Student: The target is a DUF2480 family protein from a Bacteroidota bacterium.

Target sequence: MEEEKIINRVAQSGIVSIDLEDLVPYRDSKSVDIAEQLFQGLILKEADFRAWIKESDWLAYKDCDVAIHCSVDAVVPTWAYMLVASALQDYTSSVYFCSPAQLNAMVVERELSVIRPEDYLDKRVVIKGCGNRAISNHAYILLTSKLVPVVKSLMFGEPCSTVPVYKQRK

Starting minibinder: MSEEEELRKLIEALRKAKDLSPEEAVEVIRSSGFGYLVRGLEYGNVKKLASEGNLKKLEKRLEEYEKEDQ

Computed backbone of the complex, before any changes:
């Protein structure tokens, strides 16, 4: 009734709602640590490494976000990381050279890179705060940084119950 | 060859390479039987492989084998 009219005015006023749960879908996180394949924990032996690539169960990484890294300070040739990325190609495209702790940030950067700030020029934008899954603060900060330069206003929460974050001055 | 013997030979090769130019270091490492380590490796990484820091880490691992042989 009254809430229905308020909602209709919000939709007609050009308010745009963004749900980060839709933009950053959940996937399991996994990592591949090259350190586990090093002779004496320090030396990459090519023949052993290629055998490990061939024998490993890469299907286990299907539809995961994957961090490739080396947890020890060892000389790892670039082609070794390329072999891992190549082995993962048929199972997931969400592959990054980073530590496991950095993986979420890498995923958020990639998923939000499709956001075109010009699509929100002079829009009143609400970033949804309530959801069923934790979204990192980095995603909120990154989206805010992308949108503030172009939007008329930016709010956090639900369309009918928001927290003001930014409002363009005249 | 045991892992201890392989490690000892590797340390010997890398020590010979430590103070050489990258080109000379690659040849020493290759001719010592460790060419797989330098295949496709940039010269900066060749020097890191043969660096004193890396050698000290490998020597520490060799000491662990020598304690086990007592």
């Amino acid at each position: 009734m009254e809430e229905e009219k308020i909602i209709n005015r919000v939709a007609q006023s050009g308010i745009v709602s963004i749900d980060l749960e839709d933009l950053v879908p959940y996937r399991d996180s996994k990592s591949v640590d090259i350190a586990e394949q090093l002779f004496q924990g320090l030396i990459l032996k090519e023949a052993d490494f290629r055998a490990w690539i061939k024998e490993s169960d890469w299907l286990a990484y299907k539809d995961c976000d994957v961090a490739i890294h080396c947890s020890v300070d060892a000389v790892v040739p670039t082609w070794a990381y390329m072999l891992v990325a190549s082995a993962l190609q048929d199972y997931t495209s969400s592959v990054y050279f980073c530590s496991p702790a950095q993986l979420n940030a890498m995923v958020v950067e990639r998923e939000l890179s499709v956001i075109r700030p010009e699509d929100y020029l002079d829009k009143r934008v609400v970033i949804k705060g309530c959801g069923n899954r934790a979204i990192s603060n980095h995603a909120y900060i990154l989206l805010t940084s992308k949108l503030v330069p172009v939007v008329k206003s930016l709010m956090f929460g639900e369309p009918c119950s928001t927290v003001p974050v930014y409002k363009q001055r005249k | 060859m045991s892992e201890e013997e392989e490690l000892r030979k590797l340390i010997e090769a890398l020590r010979k390479a430590k103070d050489l130019s990258p080109e000379e270091a690659v040849e020493v490492i290759r001719s010592s039987g460790f060419g797989y380590l330098v295949r496709g490796l940039e010269y900066g990484n060749v020097k890191k492989l043969a660096s004193e820091g890396n050698l000290k880490k490998l020597e520490k691992r060799l000491e662990e084998y020598e304690k086990e042989d007592q």

Tutor: Every structure and binding outcome here is a computed prediction, and none is measured in an assay.

Student: Is the E6H+K48A variant a poorer binder than the starting design?

Tutor: Yes, it is predicted to be far poorer. In the parent, binder Glu6 forms a salt bridge with target Lys45 and rests on target Phe39, while binder Lys48 pairs with target Asp73 and touches Val75. The variant has no reliable pose, perhaps because these charge pairs help position the binder.

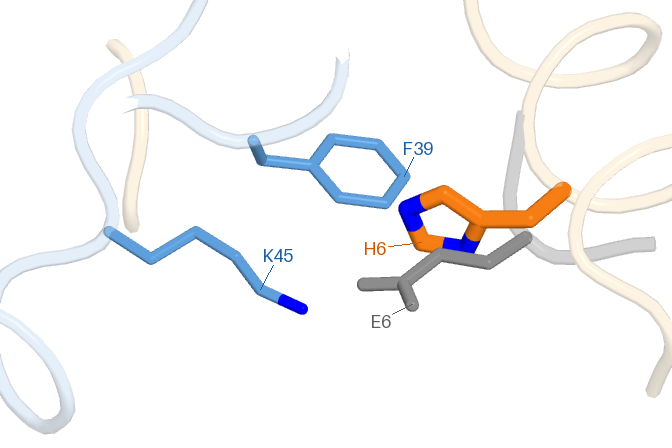
E6H beside target Phe39 and Lys45, with the old side chain gray, the new one orange and target residues blue. Each close-up shows one of several predicted models, with close polar atoms joined by dashes; a bond that most other predictions lack is treated as absent in the text.

Student: If we introduce E3K+L37Y, should we expect improvement?

Tutor: No, expect a decline. In the parent, binder Glu3 lies against target Phe39, and binder Leu37 against target Ile43. Reversed charge or added bulk could be responsible, but the variant's placement is too uncertain to say.

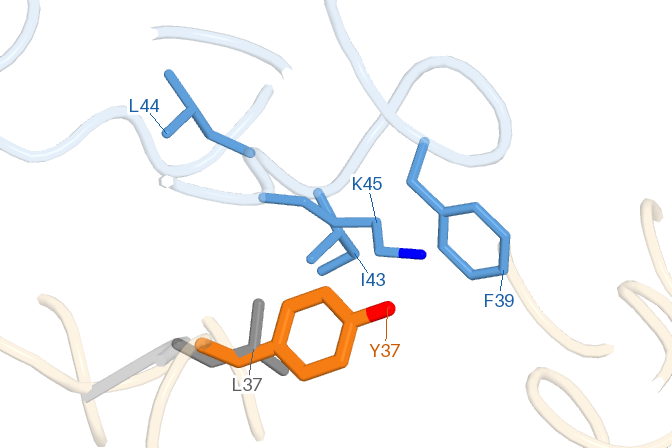
L37Y near target Phe39, Ile43, Leu44 and Lys45.

Student: Does N45Q+Y65S undermine what the parent does well?

Tutor: No, it builds on it, with a large predicted gain, and becomes the parent. On the binder's fourth helix, Gln45 keeps asparagine's contact with target Val75 and, being longer, also hydrogen-bonds to the target's Val76 backbone. Binder Ser65 gives up tyrosine's packing and hydrogen bond with target Gln40. The new backbone bond is a plausible benefit, but this step cannot separate the substitutions.

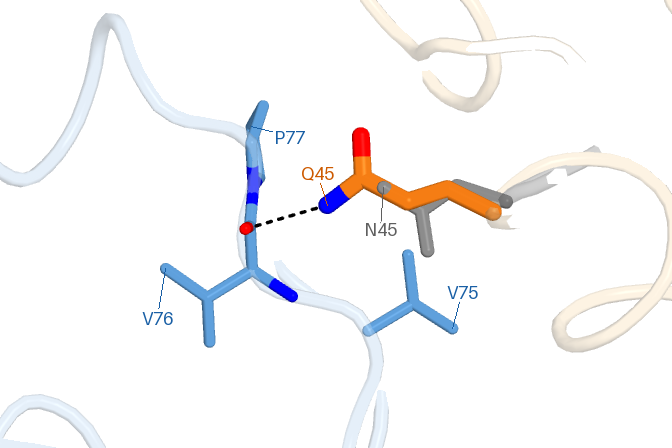
N45Q beside target Val75, Val76 and Pro77.

Student: Does E6L+Y36F reduce affinity?

Tutor: Yes, predicted affinity falls. Binder Leu6 still touches target Phe39 but cannot form glutamate's salt bridge with target Lys45. Binder Phe36 lies against that lysine as tyrosine does. The lost charge pair is the likelier cause, though the missing hydroxyl may matter.

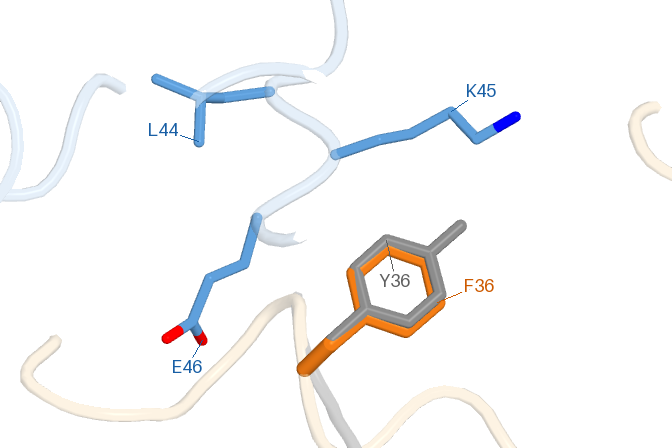
Y36F beside target Leu44, Lys45 and Glu46.

Student: Does E3Y+R39N leave affinity intact?

Tutor: No, computed affinity drops sharply. Binder Tyr3 keeps the contact with target Phe39. In a binder loop, Asn39 retains the backbone hydrogen bond to target Trp79 but loses arginine's salt bridge with target Glu46. That pairing may be worth more than relief from the repulsion of nearby target Arg50.

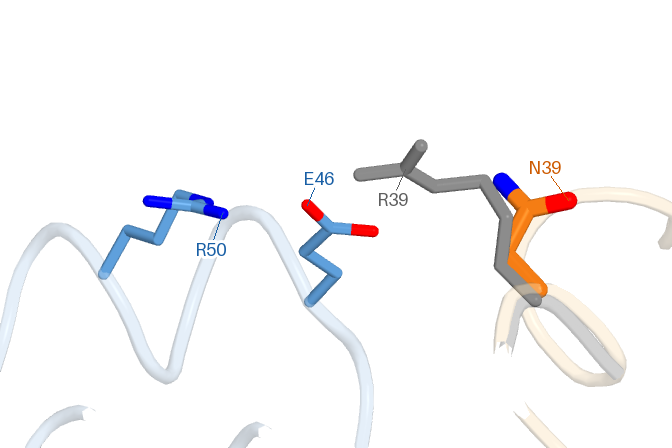
R39N near target Glu46 and Arg50.

Student: Does L49F+R61Q hurt or help binding?

Tutor: It hurts badly in the prediction. Binder Phe49 stays on target Val75, as leucine does. On the fifth helix, the parent's Arg61 hydrogen-bonds to the target's Gln40 backbone and packs against Leu42, whereas the shorter glutamine only grazes them. Lost reach or the bulkier ring could explain the result.

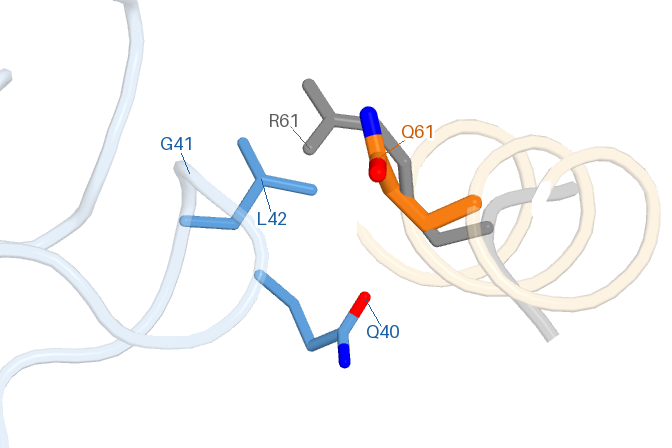
R61Q beside target Gln40, Gly41 and Leu42.

Student: Is R39M+L49Y a poorer binder than the parent?

Tutor: Yes, far poorer by prediction, with no dependable pose. Methionine at binder position 39 has no charge to offer target Glu46, and tyrosine at 49 puts a large ring where leucine meets target Val75. Either could be disruptive.

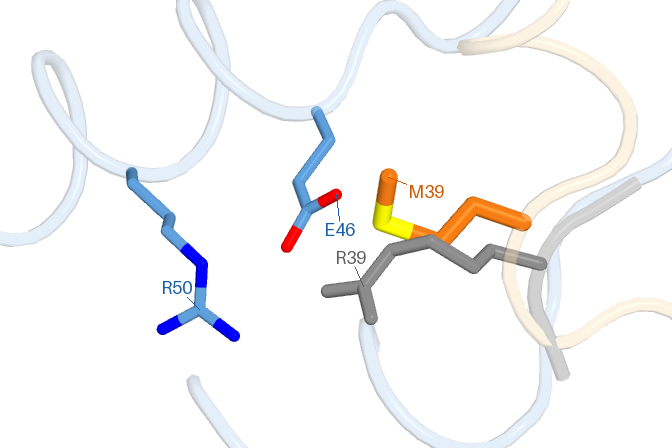
R39M near target Glu46 and Arg50.

Student: Should we expect improvement from R39Q+K57F?

Tutor: No, expect weaker binding. Binder Gln39 keeps the backbone bond to target Trp79 without the Glu46 salt bridge. Binder Phe57 still packs on target Leu42 but loses lysine's salt bridge and backbone hydrogen bond with target Asp73. Removing positive charge opposite these acidic residues may be the cost.

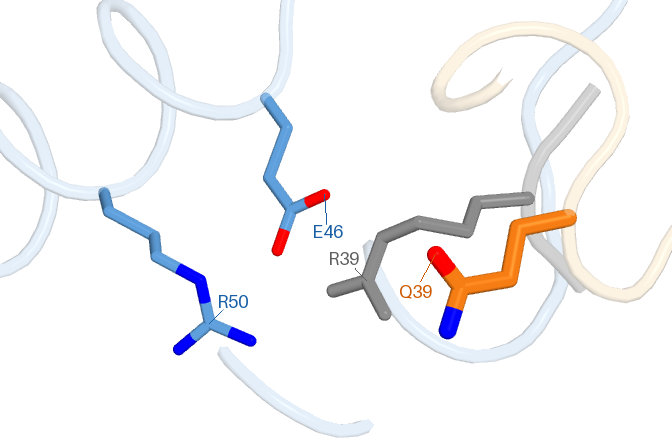
R39Q near target Glu46 and Arg50.

Student: Does L58Y+R61A undermine the parent?

Tutor: Yes, severely, according to the prediction. Binder Tyr58 covers target Leu42 and Ile43 just as leucine does, but binder Ala61 loses the bond to the target's Gln40 backbone and hardly reaches Leu42. Shortening Arg61 again accompanies a large decline, suggesting that its length matters.

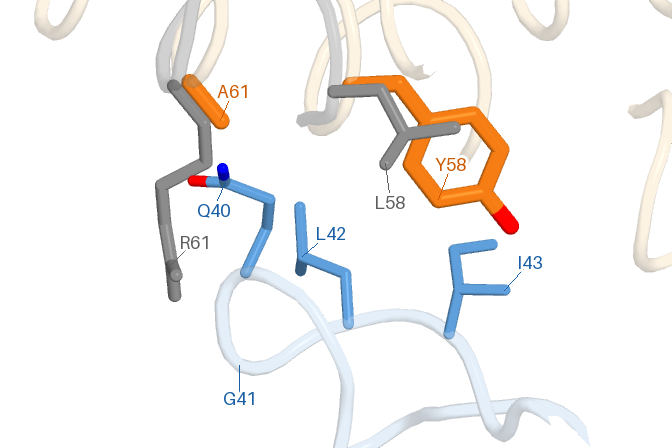
L58Y and R61A beside target Gln40, Gly41, Leu42 and Ile43.

Student: Does E42K+Q45D reduce affinity?

Tutor: Yes, modelled affinity falls greatly. Binder loop position 42 goes from no lasting contact to brushing target Thr78. Binder Asp45 still touches target Val75 but loses the Val76 backbone bond. A short, charged side chain probably suits this nonpolar stretch poorly, although the charge reversal at 42 may contribute.

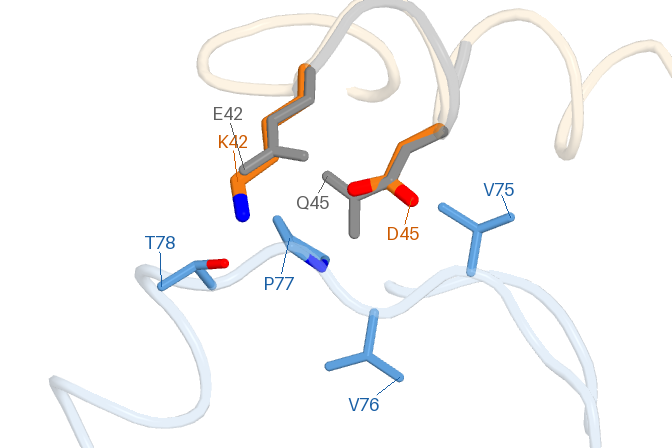
Q45D and E42K near target Val75, Val76, Pro77 and Thr78.

Student: Does E3Q+L49V leave affinity intact?

Tutor: No, predicted affinity drops steeply. Binder Gln3 stays on target Phe39 and adds a hydrogen bond to Gln40, and binder Val49 still meets target Val75. Binder Gln45 loses its bond to the target's Val76 backbone, but the contacts do not explain so large a decline.

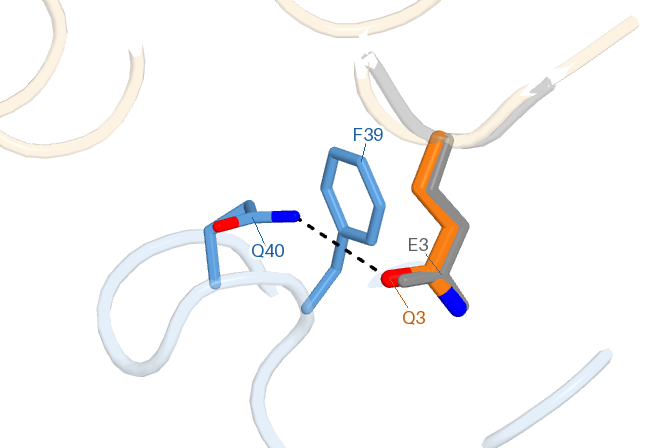
E3Q beside target Phe39 and Gln40.

Student: Does G40F+K48Y hurt or help?

Tutor: It is predicted to hurt considerably. Binder Tyr48 trades lysine's salt bridge with target Asp73 for hydrogen bonds and packing. Binder Phe40 skims target Trp79 much as glycine does, while neighboring binder Arg39 loses its backbone bond to that tryptophan. The loop may need glycine's flexibility, or Asp73 may prefer a charged partner.

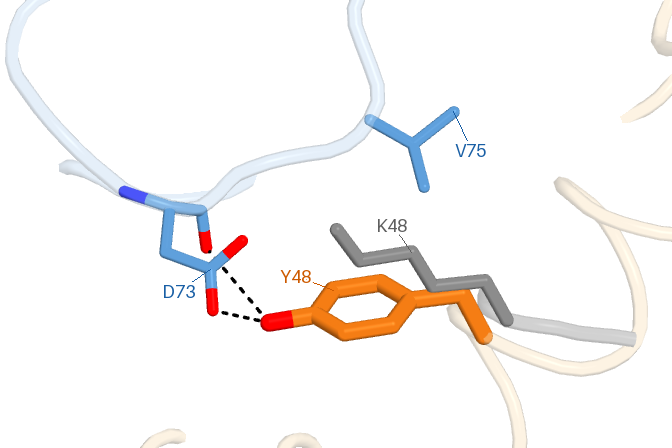
K48Y beside target Asp73 and Val75.

Student: Is G40V+L58D a poorer binder?

Tutor: Yes, the prediction is much poorer, and no convincing pose emerges. Aspartate at binder position 58 puts a charge where leucine covers the target's hydrophobic Leu42 and Ile43, which is probably costly. Branched valine might also strain the binder loop near target Trp79.

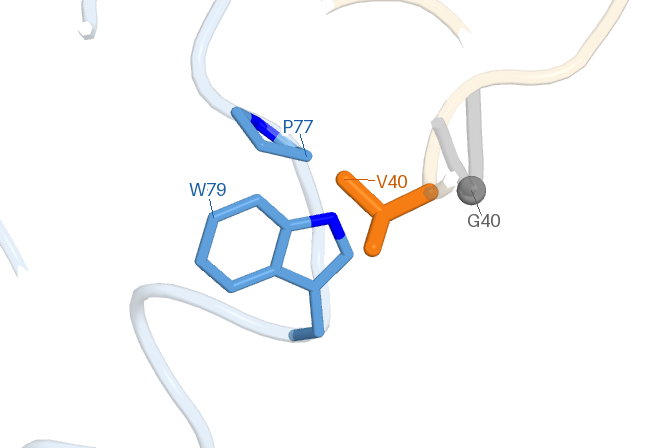
G40V, with the variant laid onto the parent's pose, near target Pro77 and Trp79.

Student: If we introduce R39K+K57H, should we expect improvement?

Tutor: No, expect no meaningful change, so the parent stays. Binder Lys39 preserves the salt bridge with target Glu46 and the backbone bond to Trp79. Binder His57 loses the bonds to target Asp73 but keeps Leu42 and hydrogen-bonds to the target's Gln40 backbone. Since variants with neutral residues at 39 fare worse, positive charge there seems important. Binder Gln45 also loses its backbone bond, so that bond appears not to be indispensable.

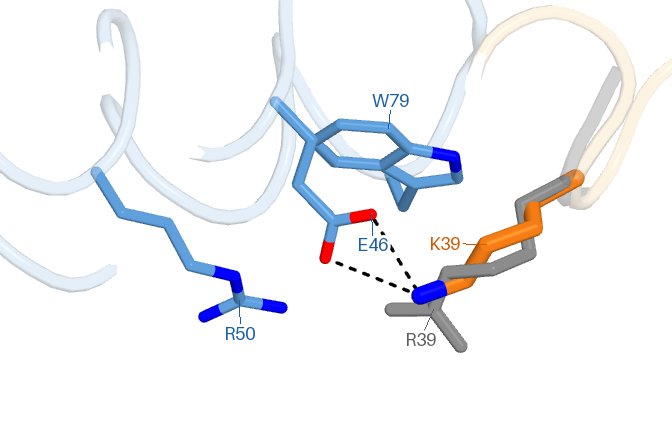
R39K near target Glu46, Arg50 and Trp79.

Student: Does L10A+L41V undermine the parent?

Tutor: Yes, predicted binding weakens. Binder Ala10 no longer reaches target Ile43, and binder Val41 keeps target Pro77 but loses Val75. Both are smaller than leucine, so reduced hydrophobic coverage is a likely reason.

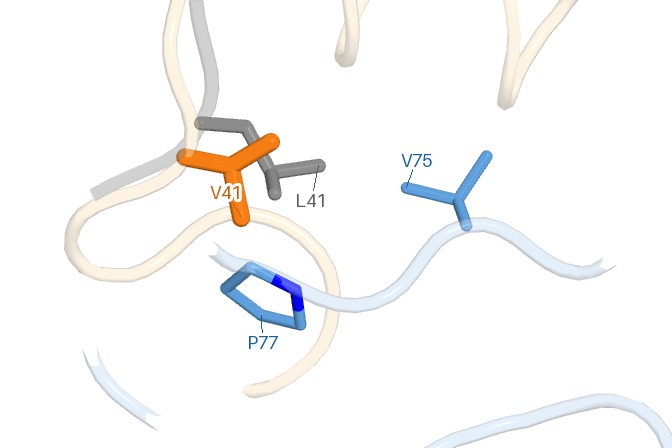
L41V beside target Val75 and Pro77.

Student: Does L10I+N54F reduce affinity?

Tutor: No, it raises predicted affinity, and this variant becomes the parent. Binder position 10 shifts from target Ile43 to Phe39. On the fifth helix, where Asn54 has no lasting contact, Phe54 packs against target Leu42 and Ile43. Covering that greasy pair with a ring plausibly helps, though the credit cannot be divided between the substitutions.

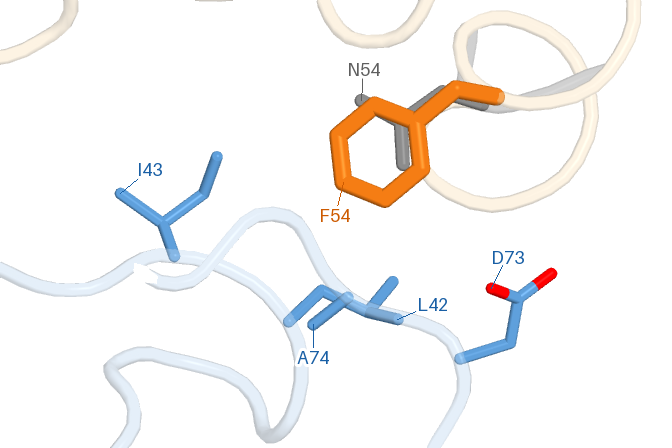
N54F near target Leu42, Ile43, Asp73 and Ala74.

Student: Does S21T+K56R leave affinity intact?

Tutor: Yes, computed affinity is about the same, and the parent is kept. Both substitutions are conservative, and neither binder position steadily touches the target before or after.

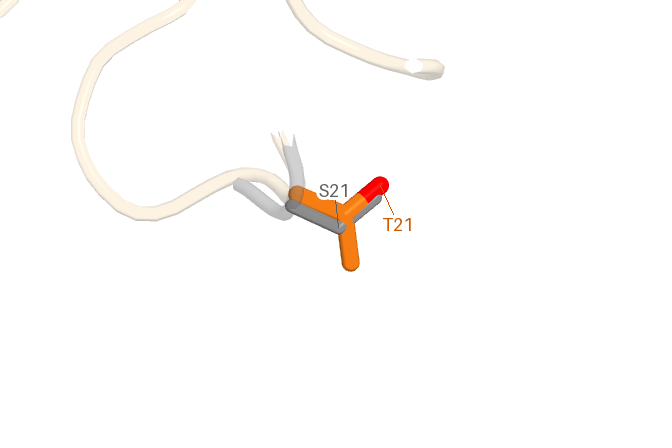
S21T, with no target residue close enough to be drawn.

Student: Which design is best overall?

Tutor: The one carrying L10I+N45Q+N54F+Y65S, which has a confidently modelled interface and is predicted to bind far better than the start.

Final sequence: MSEEEELRKIIEALRKAKDLSPEEAVEVIRSSGFGYLVRGLEYGQVKKLASEGFLKKLEKRLEESEKEDQ

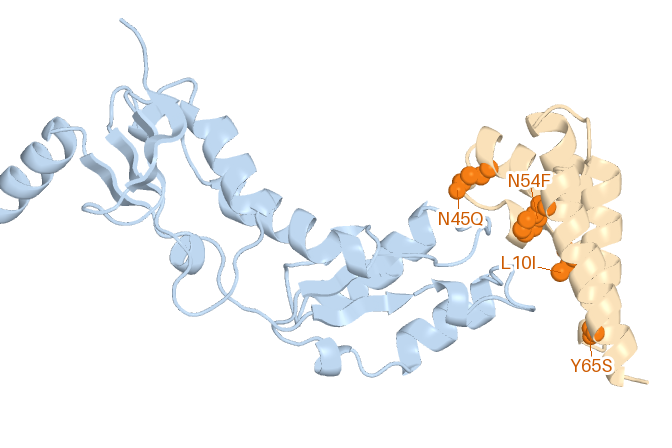
The final complex, with the target pale blue, the binder pale orange and side chains that differ from the start as orange spheres.

Student: What does this target want from a binder?

Tutor: The predictions favor hydrophobic cover for its loops: binder Phe54 and Leu58 over target Leu42 and Ile43, binder Leu37 on Ile43, and binder Leu7 and Ile10 on Phe39. Target Val75 takes binder Leu41, Leu49 and Gln45, whose neutral amide can reach the Val76 backbone.

Around these patches, they favor complementary charges: binder Glu6 for target Lys45, arginine or lysine at binder position 39 for target Glu46, and binder Lys48 for target Asp73. Binder position 57 seems more tolerant. They also favor keeping the binder's Glu3, its flexible Gly40 and its long Arg61 against target Gln40.

Because the substitutions come in pairs, each preference is an inference. The predictions argue against neutralizing binder positions 6, 39 and 48, placing aspartate against the nonpolar patches, shrinking Leu10, Leu41 or Arg61, and making Leu49 either smaller or aromatic.